# Reshaping a nanobody against a Hahella aminotransferase

An arginine projects from a helix of the target, its positive charge set among leucines and just one turn from an aspartate. It marks the site on an aminotransferase from an unclassified Hahella where our nanobody is modelled; the target sequence may represent a single domain of the enzyme. Nothing here was measured in a lab, and all structures and binding effects are computed predictions.

Target sequence: MKLLEFIDRVKKRPGMYLYGDNPLNSLEMMIYGYEVALKNHAIEGDLCNFRAEFNNYLFKALGWSTSRGWSNAIVANTASTEEATEIFFDLVGRFVLLKYGIKSSIYDG

Starting nanobody: QVQLVETGGGLVQAGGSLRLSCATSGFTFSRALLGWYRQAPGKERELVASIYNPDNTEYADSVKGRFTISRDNAKNTISLEMNSLKPDDTAVYYCNIRNLGRGYSSNWGQGTQVTVSS

Predicted structure:
Amino acid sequence: MKLLEFIDRVKKRPGMYLYGDNPLNSLEMMIYGYEVALKNHAIEGDLCNFRAEFNNYLFKALGWSTSRGWSNAIVANTASTEEATEIFFDLVGRFVLLKYGIKSSIYDG
Amino acid sequence: QVQLVETGGGLVQAGGSLRLSCATSGFTFSRALLGWYRQAPGKERELVASIYNPDNTEYADSVKGRFTISRDNAKNTISLEMNSLKPDDTAVYYCNIRNLGRGYSSNWGQGTQVTVSS
């Protein structure tokens, strides 16, 4: 899946993709823009509902409110923006494994 | 420093039950994601079960309905009740604590062997 390959590239080289005061929100918007493009062009074979499904995962698994999206939910429930980024990659890996049965290099344990 | 010690592993026949326990110290369970993982020989470690609040649990499909994760904040323990064990459940089982509050951390125990014979 191309979306998961992109997230893995971000994890491996965060300085290329994540900068500024709210890097997880920027990533959320990039991924959401990708989802919108998939739907607008009727492209199949990738994760076109990632935002909605990951929001639901955070609510069900952790009880976190995602009314302002998953990036804000993670930041609000963690100690710092840097730690929020590490936790995001861990939680995405768990979500992908549990929801789709896919092991990815994002998820290390 | 966070310390994790798994106990309760052993040899059991298929269909049997085991209860694993993870004693923790140097850690407060507030805002912690607690989990059990397993690793069979020659395979990658996989998530078995996790718990964040008493009511927020997740299970791998292969163990749903057979395994139950729980925590006891007063005793600082995490438990995995394993029923209807199968040979495919044979693995080293690890507990893990991810502190999602101040000072993010991820800490692992040394593991306990579970062997399920036919």
């Amino acid at each position: 899946m191309k979306l998961l390959e992109f997230i893995d590239r971000v994890k491996k080289r965060p300085g290329m993709y994540l900068y500024g005061d709210n890097p997880l929100n920027s990533l959320e918007m990039m991924i959401y823009g990708y989802e919108v493009a998939l739907k607008n062009h009727a492209i199949e074979g990738d994760l076109c509902n990632f935002r909605a499904e990951f929001n639901n995962y955070l609510f069900k698994a952790l009880g976190w409110s995602t009314s302002r999206g998953w990036s804000n939910a993670i930041v609000a429930n963690t100690a710092s923006t840097e730690e929020a980024t590490e936790i995001f990659f861990d939680l995405v890996g768990r979500f992908v494994l549990l929801k789709y049965g896919i092991k990815s290099s994002i998820y290390d344990g | 420093q966070v310390q994790l010690v798994e106990t309760g592993g052993g040899l059991v026949q298929a269909g049997g039950s085991l209860r694993l326990s993870c004693a923790t110290s140097g850690f407060t369970f507030s805002r912690a994601l607690l989990g059990w993982y397993r690793q069979a020989p020659g395979k990658e470690r996989e998530l078995v079960a996790s718990i964040y609040n008493p009511d927020n649990t997740e299970y791998a499909d292969s163990v749903k309905g057979r395994f139950t994760i729980s925590r006891d904040n007063a005793k600082n323990t995490i438990s995995l009740e394993m029923n209807s064990l199968k040979p495919d459940d044979t693995a080293v089982y690890y507990c893990n604590i991810r502190n999602l509050g101040r000072g993010y951390s991820s800490n692992w125990g040394q593991g306990t062997q579970v062997t399920v014979s036919s």

Residues are numbered sequentially along each chain, not by an antibody scheme. The arginine is the target's Arg94, and it starts out hydrogen bonded to the nanobody's Tyr37 and Ser50. The nanobody's three binding loops, CDR1, CDR2 and CDR3, spread over the surrounding surface. Each trial makes one or more swaps in the running best, initially the starting nanobody, and is compared with it.

Trial 1. What does Leu33Tyr do in CDR1? Result: The swap is predicted to impair binding. The nanobody's Leu33 rests against the target's Leu62 and Arg94, whereas the tyrosine variant has no reliable modelled position on the target. A rigid ring with a hydroxyl may fit poorly where a compact, branched hydrocarbon sat.

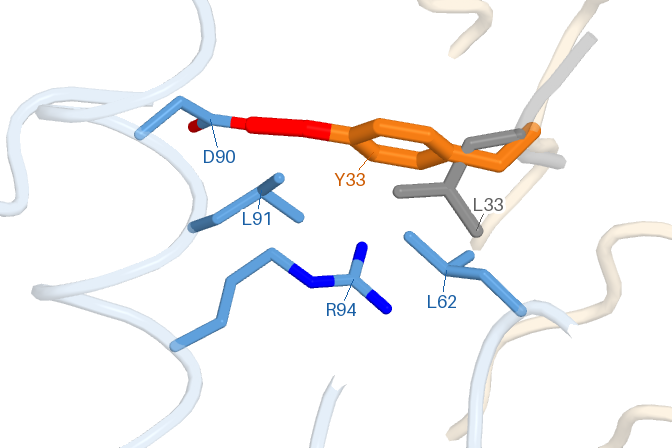
Leu33Tyr beside target Leu62, Asp90, Leu91 and Arg94, with the old side chain gray, the new one orange and target residues blue, as in every close-up. Each close-up shows one of several predicted models, with close polar atoms joined by dashes; only those that persist from model to model count as bonds in the text.

Trial 2. How does Glu58Pro fare in CDR2? Result: Predicted binding is impaired. Glu58 lies against the target's Tyr57 and Leu98, and with proline there the complex cannot be modelled with confidence. Proline has less reach, restricts the backbone and lacks an amide hydrogen, any of which could matter.

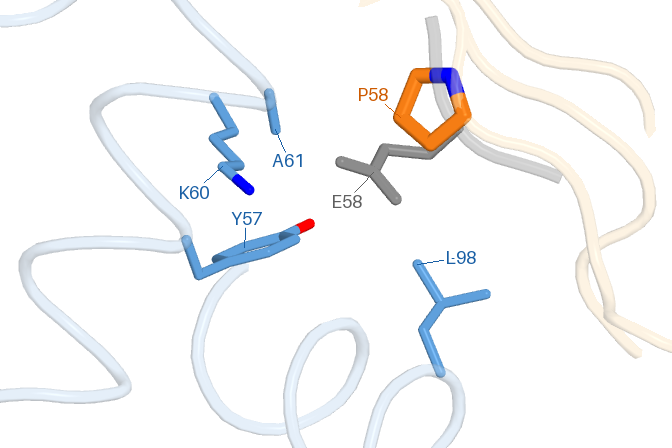
Glu58Pro laid onto the earlier design's pose, near target Tyr57, Lys60, Ala61 and Leu98.

Trial 3. What comes of Leu100Asn in CDR3? Result: This change is predicted to impair binding. Leu100 nestles against the target's Trp64 and Ile87, both hydrophobic. Asparagine is similar in size but polar, so it is plausibly a poor partner for them, though the variant's placement is too uncertain to show this.

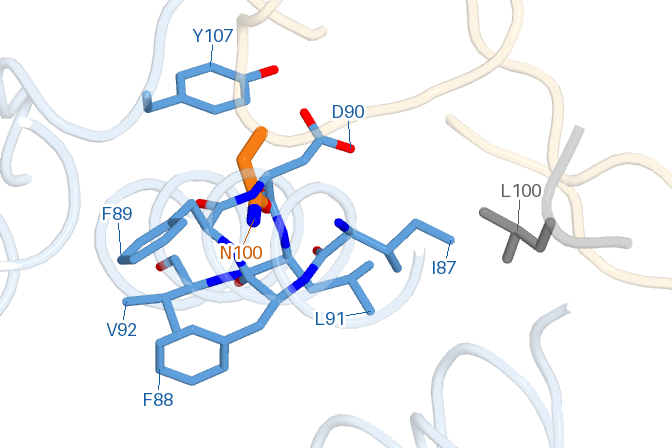
Leu100Asn superimposed on the earlier pose, with target residues including Ile87, Asp90 and Leu91.

Trial 4. What about Tyr52Trp/Leu100Ile/Gly103Asn, across CDR2 and CDR3? Result: Together, the swaps are predicted to impair binding. Tyr52 touches the target's Leu62 and Trp64 and hydrogen bonds to the latter, Leu100 also meets Trp64, and the nanobody's Gly103 grazes target Glu83. The variant adds bulk at 52 and 103 and moves the branch point at 100. No dependable arrangement emerges, and no single swap can be blamed.

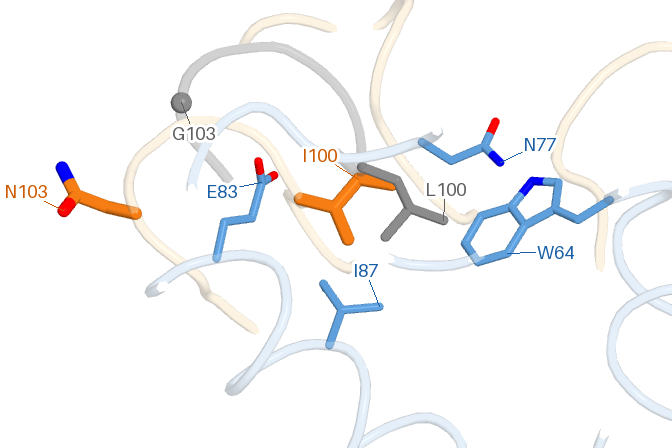
Leu100Ile and Gly103Asn with target Trp64, Asn77, Glu83 and Ile87.

Trial 5. What happens with Leu33Gly? Result: Binding is predicted to suffer. Glycine removes the side chain that met the target's Leu62 and Arg94, and the nanobody's placement becomes uncertain. Taken with the tyrosine trial, this suggests that the position needs filling, but with a particular shape.

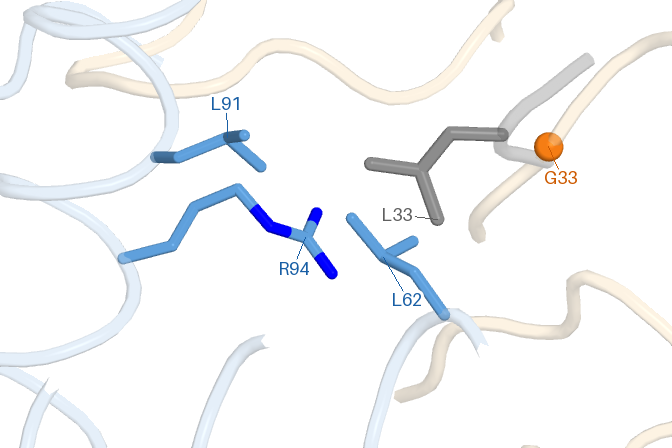
Leu33Gly overlaid on the earlier pose, beside target Leu62, Leu91 and Arg94.

Trial 6. How does CDR3 respond to Gly103Asp? Result: The prediction is for impaired binding. The nanobody's Gly103 only brushes the target's Glu83, and the aspartate variant yields no trustworthy complex. A negative charge beside that glutamate could be repelled, or the loop may need a backbone shape that comes most easily to glycine.

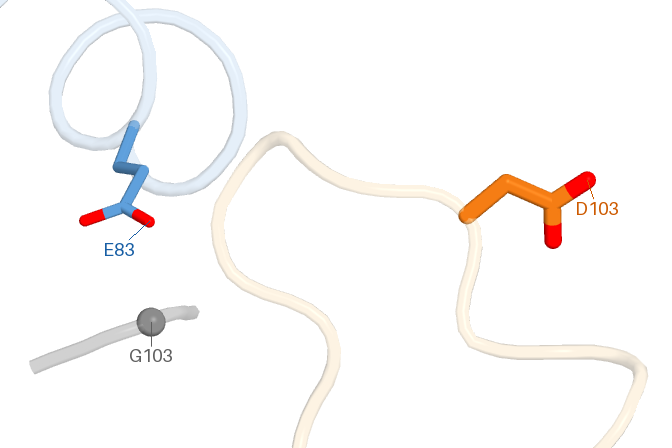
Gly103Asp placed on the earlier pose, next to target Glu83.

Trial 7. Where does Leu33Phe lead? Result: It is predicted to impair binding. Leucine's packing against the target's Leu62 and Arg94 gives way to an unresolved placement. Phenylalanine is tyrosine without the hydroxyl, so that group alone is unlikely to explain the first trial. Size and shape seem to count as well as hydrophobicity.

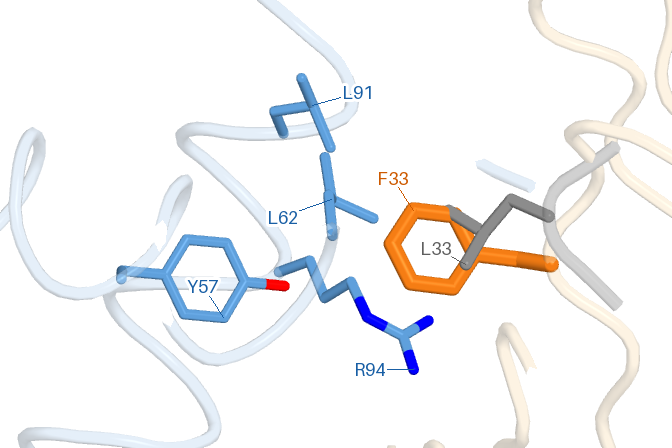
Leu33Phe among target Tyr57, Leu62, Leu91 and Arg94.

Trial 8. What is the effect of Leu100Ser? Result: Modelled binding is impaired. Small, polar serine offers little to replace leucine's contact with the target's Trp64 and Ile87, and the variant finds no convincing position. As with asparagine, the likely cost is lost hydrophobic packing.

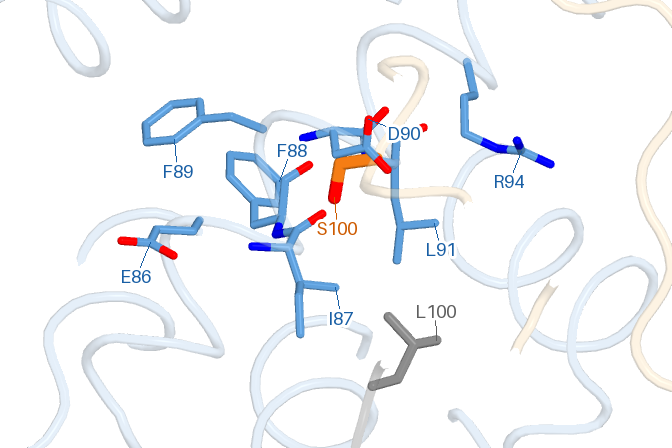
Leu100Ser set on the earlier pose, with target residues including Glu86, Ile87, Asp90 and Arg94.

Trial 9. What does Gly101Lys bring to CDR3? Result: The swap is expected to impair binding. Gly101 makes only glancing contact with the target's Ala79 and Glu83. Lysine could in principle pair with the glutamate, but the modelled complex is too doubtful to support such a bridge. Room or backbone freedom may matter more here than charge.

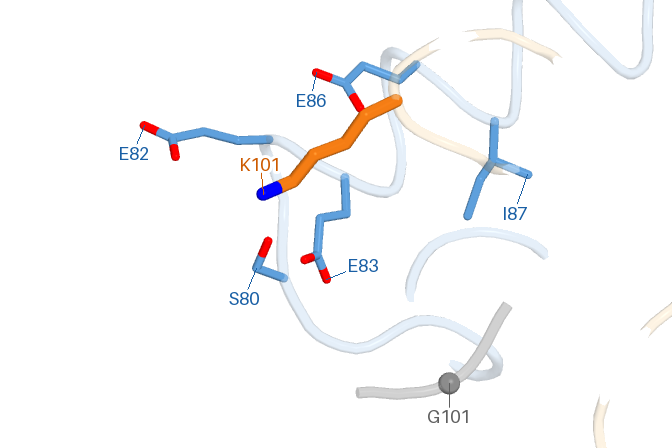
Gly101Lys laid onto the earlier pose, near target Ser80, Glu82, Glu83, Glu86 and Ile87.

Trial 10. How does Leu33Met/Glu58Asp/Arg98Pro turn out, with a swap in each loop? Result: The combination is predicted to impair binding. It alters the side chain facing the target's Leu62, shortens the one facing Tyr57 and Leu98, and removes the arginine that forms a salt bridge with target Asp90. Proline also constrains CDR3. The variant cannot be placed reliably, and the three effects cannot be separated.

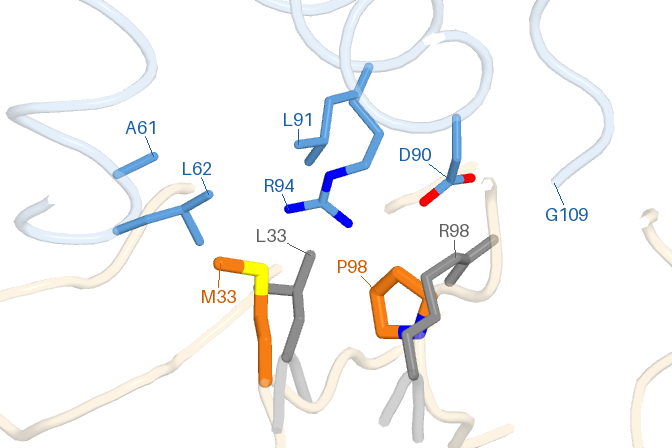
Leu33Met and Arg98Pro superimposed on the earlier pose, with target residues including Leu62, Asp90, Leu91 and Arg94.

Trial 11. What follows from Arg31Gln/Tyr52Leu/Tyr104Asn, again spanning all three loops? Result: Predicted binding is impaired. Arg31 hydrogen bonds to the backbone of the target's Asn77, Tyr52 meets Leu62 and Trp64, and Tyr104 lies across Glu83, Glu86 and Ile87. The variant's contacts cannot be read with confidence. Losing two broad aromatic rings is a plausible cause, but none of these swaps is tested alone.

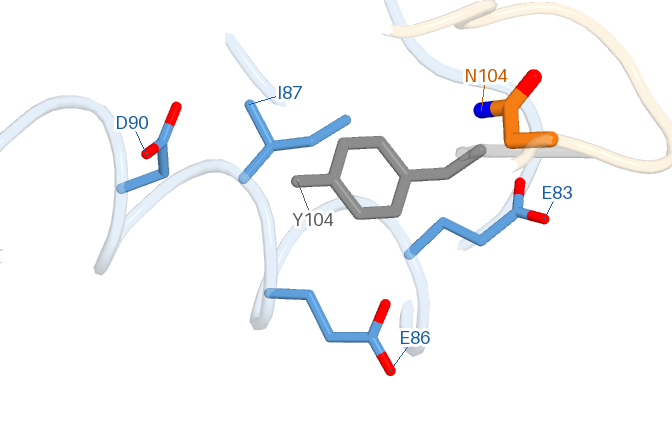
Tyr104Asn overlaid on the earlier pose, beside target Glu83, Glu86, Ile87 and Asp90.

Trial 12. And Gly101Val? Result: Valine here is predicted to impair binding. Glycine's light touch on the target's Ala79 and Glu83 is replaced by no well-defined arrangement. Since a long, charged side chain and a short, hydrophobic one both fare worse, the loop may need glycine's smallness or flexibility.

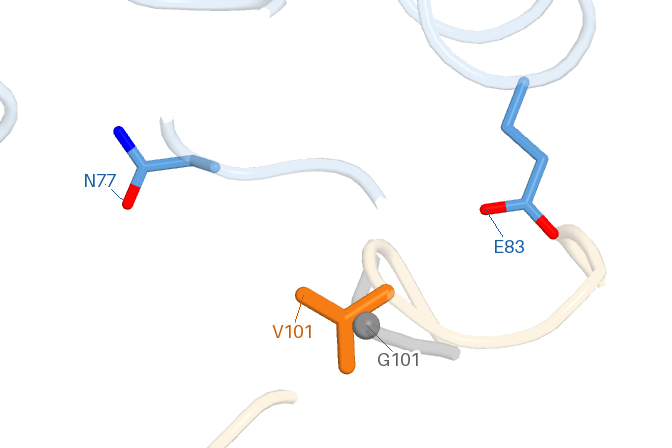
Gly101Val near target Asn77 and Glu83.

Trial 13. What does Ser106Thr do in CDR3? Result: It is predicted to improve binding, and the variant becomes the running best. Neither serine nor threonine touches the target consistently, so direct contacts do not explain the gain. Threonine keeps the hydroxyl and adds a branch, which might steady the loop.

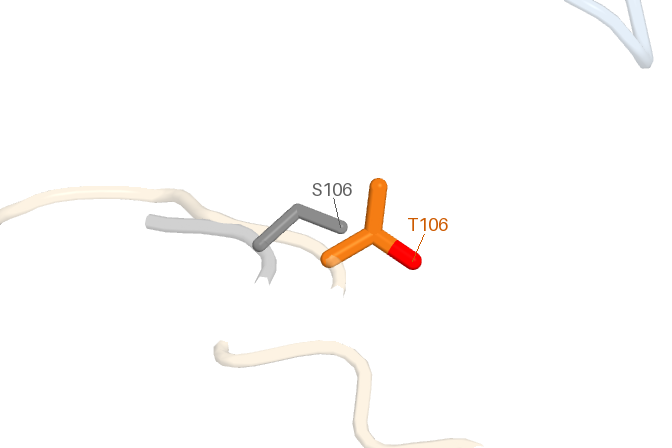
Ser106Thr, with no target residue close enough to be drawn.

Trial 14. What happens with Glu58Leu/Arg98Met/Leu100Val? Result: The set is predicted to improve binding, and all three swaps carry forward. In the design it replaces, Glu58 touches the target's Tyr57 and Ala61; leucine keeps these and adds Lys60. Arg98 pairs with target Asp90 but sits close to the like charge of Arg94. Met98 gives up the salt bridge and packs against Asp90, Leu91 and Arg94. Val100 retains Trp64 but loses leucine's contacts with Leu62 and Ile87.

Elsewhere, the nanobody's Asn96 and Thr106 gain hydrogen bonds to target Arg94, and Tyr37 reaches target Leu97. Ser50 loses its bond to Arg94, and the nanobody's Glu44 loses a salt bridge with target Lys103. Easing repulsion around Arg94 while adding nonpolar packing could explain the gain, but the credit belongs to the set.

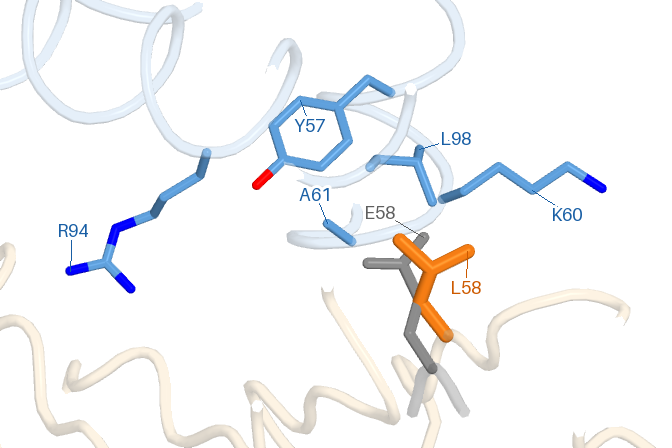
Glu58Leu with target Tyr57, Lys60, Ala61, Arg94 and Leu98.

Trial 15. How does Asn99Arg fare in CDR3? Result: Predicted binding improves, making this the running best. Asn99 has no persistent contact with the target, and arginine only grazes Ile87. Its neighbours change more: Met98 now packs against target Ile87, and the backbone of Gly101 hydrogen bonds to target Glu83. The benefit may therefore be indirect, through how the loop sits.

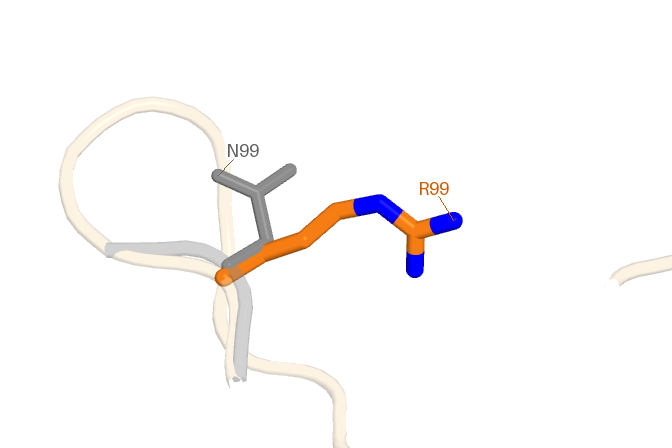
Asn99Arg, with no target residue near enough to appear.

Trial 16. What is the effect of Tyr104Trp in CDR3? Result: The swap is predicted to impair binding greatly. Tyr104 lies against the target's Glu86, Ile87 and Asp90 and hydrogen bonds to Asp90. Tryptophan still touches Ile87 and Asp90 and gains packing and a backbone hydrogen bond with Glu83, but loses the Glu86 contact and the bond to Asp90.

The nanobody's Met98 also leaves Ile87 and Asp90, while its Asn56 trades packing on target Leu62 for a hydrogen bond to the backbone of Lys60. The larger ring, lacking tyrosine's hydroxyl, seems to shift the fit beyond its own position.

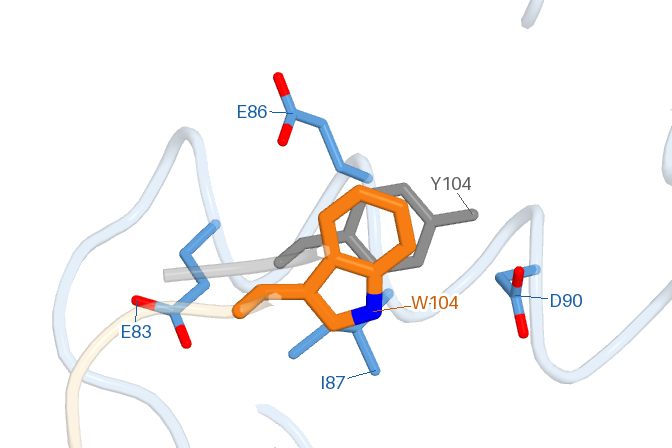
Tyr104Trp against target Glu83, Glu86, Ile87 and Asp90.

Trial 17. What comes of Leu33Arg/Tyr52Gln/Gly101Trp? Result: Binding is predicted to be severely impaired. Leu33 and Tyr52 both rest on the target's Leu62, and Gly101 bonds through its backbone to Glu83. The variant puts polar groups on that hydrophobic patch and a large ring in place of glycine, and it has no credible modelled position. Any of the three could contribute.

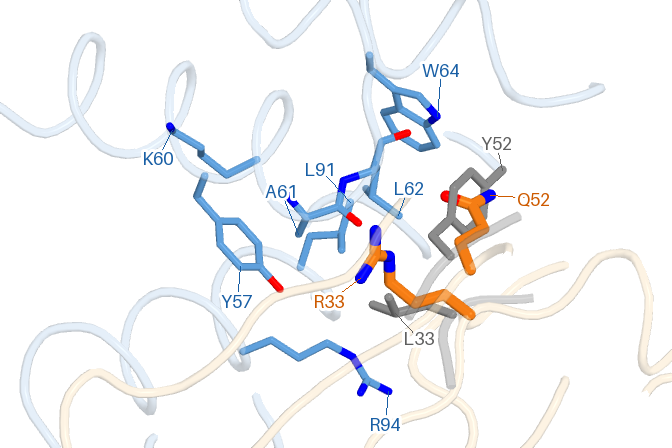
Leu33Arg and Tyr52Gln laid onto the earlier pose, with target residues including Tyr57, Leu62, Trp64 and Arg94.

The overall best is the design from trial 15, carrying Glu58Leu/Arg98Met/Asn99Arg/Leu100Val/Ser106Thr. It is predicted to bind far better than the starting nanobody, with moderate confidence in the modelled interface.

Final nanobody: QVQLVETGGGLVQAGGSLRLSCATSGFTFSRALLGWYRQAPGKERELVASIYNPDNTLYADSVKGRFTISRDNAKNTISLEMNSLKPDDTAVYYCNIMRVGRGYSTNWGQGTQVTVSS

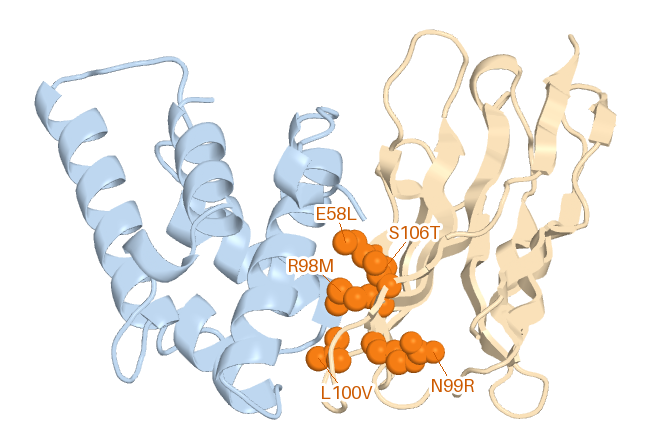
The whole final complex, with the target pale blue, the nanobody pale orange and side chains that differ from the start as orange spheres.

So what does this target want? The predictions favor neutral polar partners for its Arg94, supplied by the nanobody's Tyr37, Asn96 and Thr106, with nonpolar packing around them. Nanobody Leu33, Tyr52 and Asn56 cover target Leu62, Leu47 and Leu58 meet target Leu98, Met98 spans the helix from Ile87 to Arg94, and Val100 sits against Trp64 and Ile87. The support for Leu58, Met98 and Val100 applies to them as a group.

Along the target's acidic stretch, the predictions favor tyrosine at nanobody position 104, bonded to Asp90, and glycines at 101 and 103, whose backbones bond to Glu83. Arginine at 99 is favored despite having little direct contact. They disfavor aromatic rings or glycine at 33, proline at 58, small polar side chains at 100, added bulk at 101, aspartate at 103 and tryptophan at 104.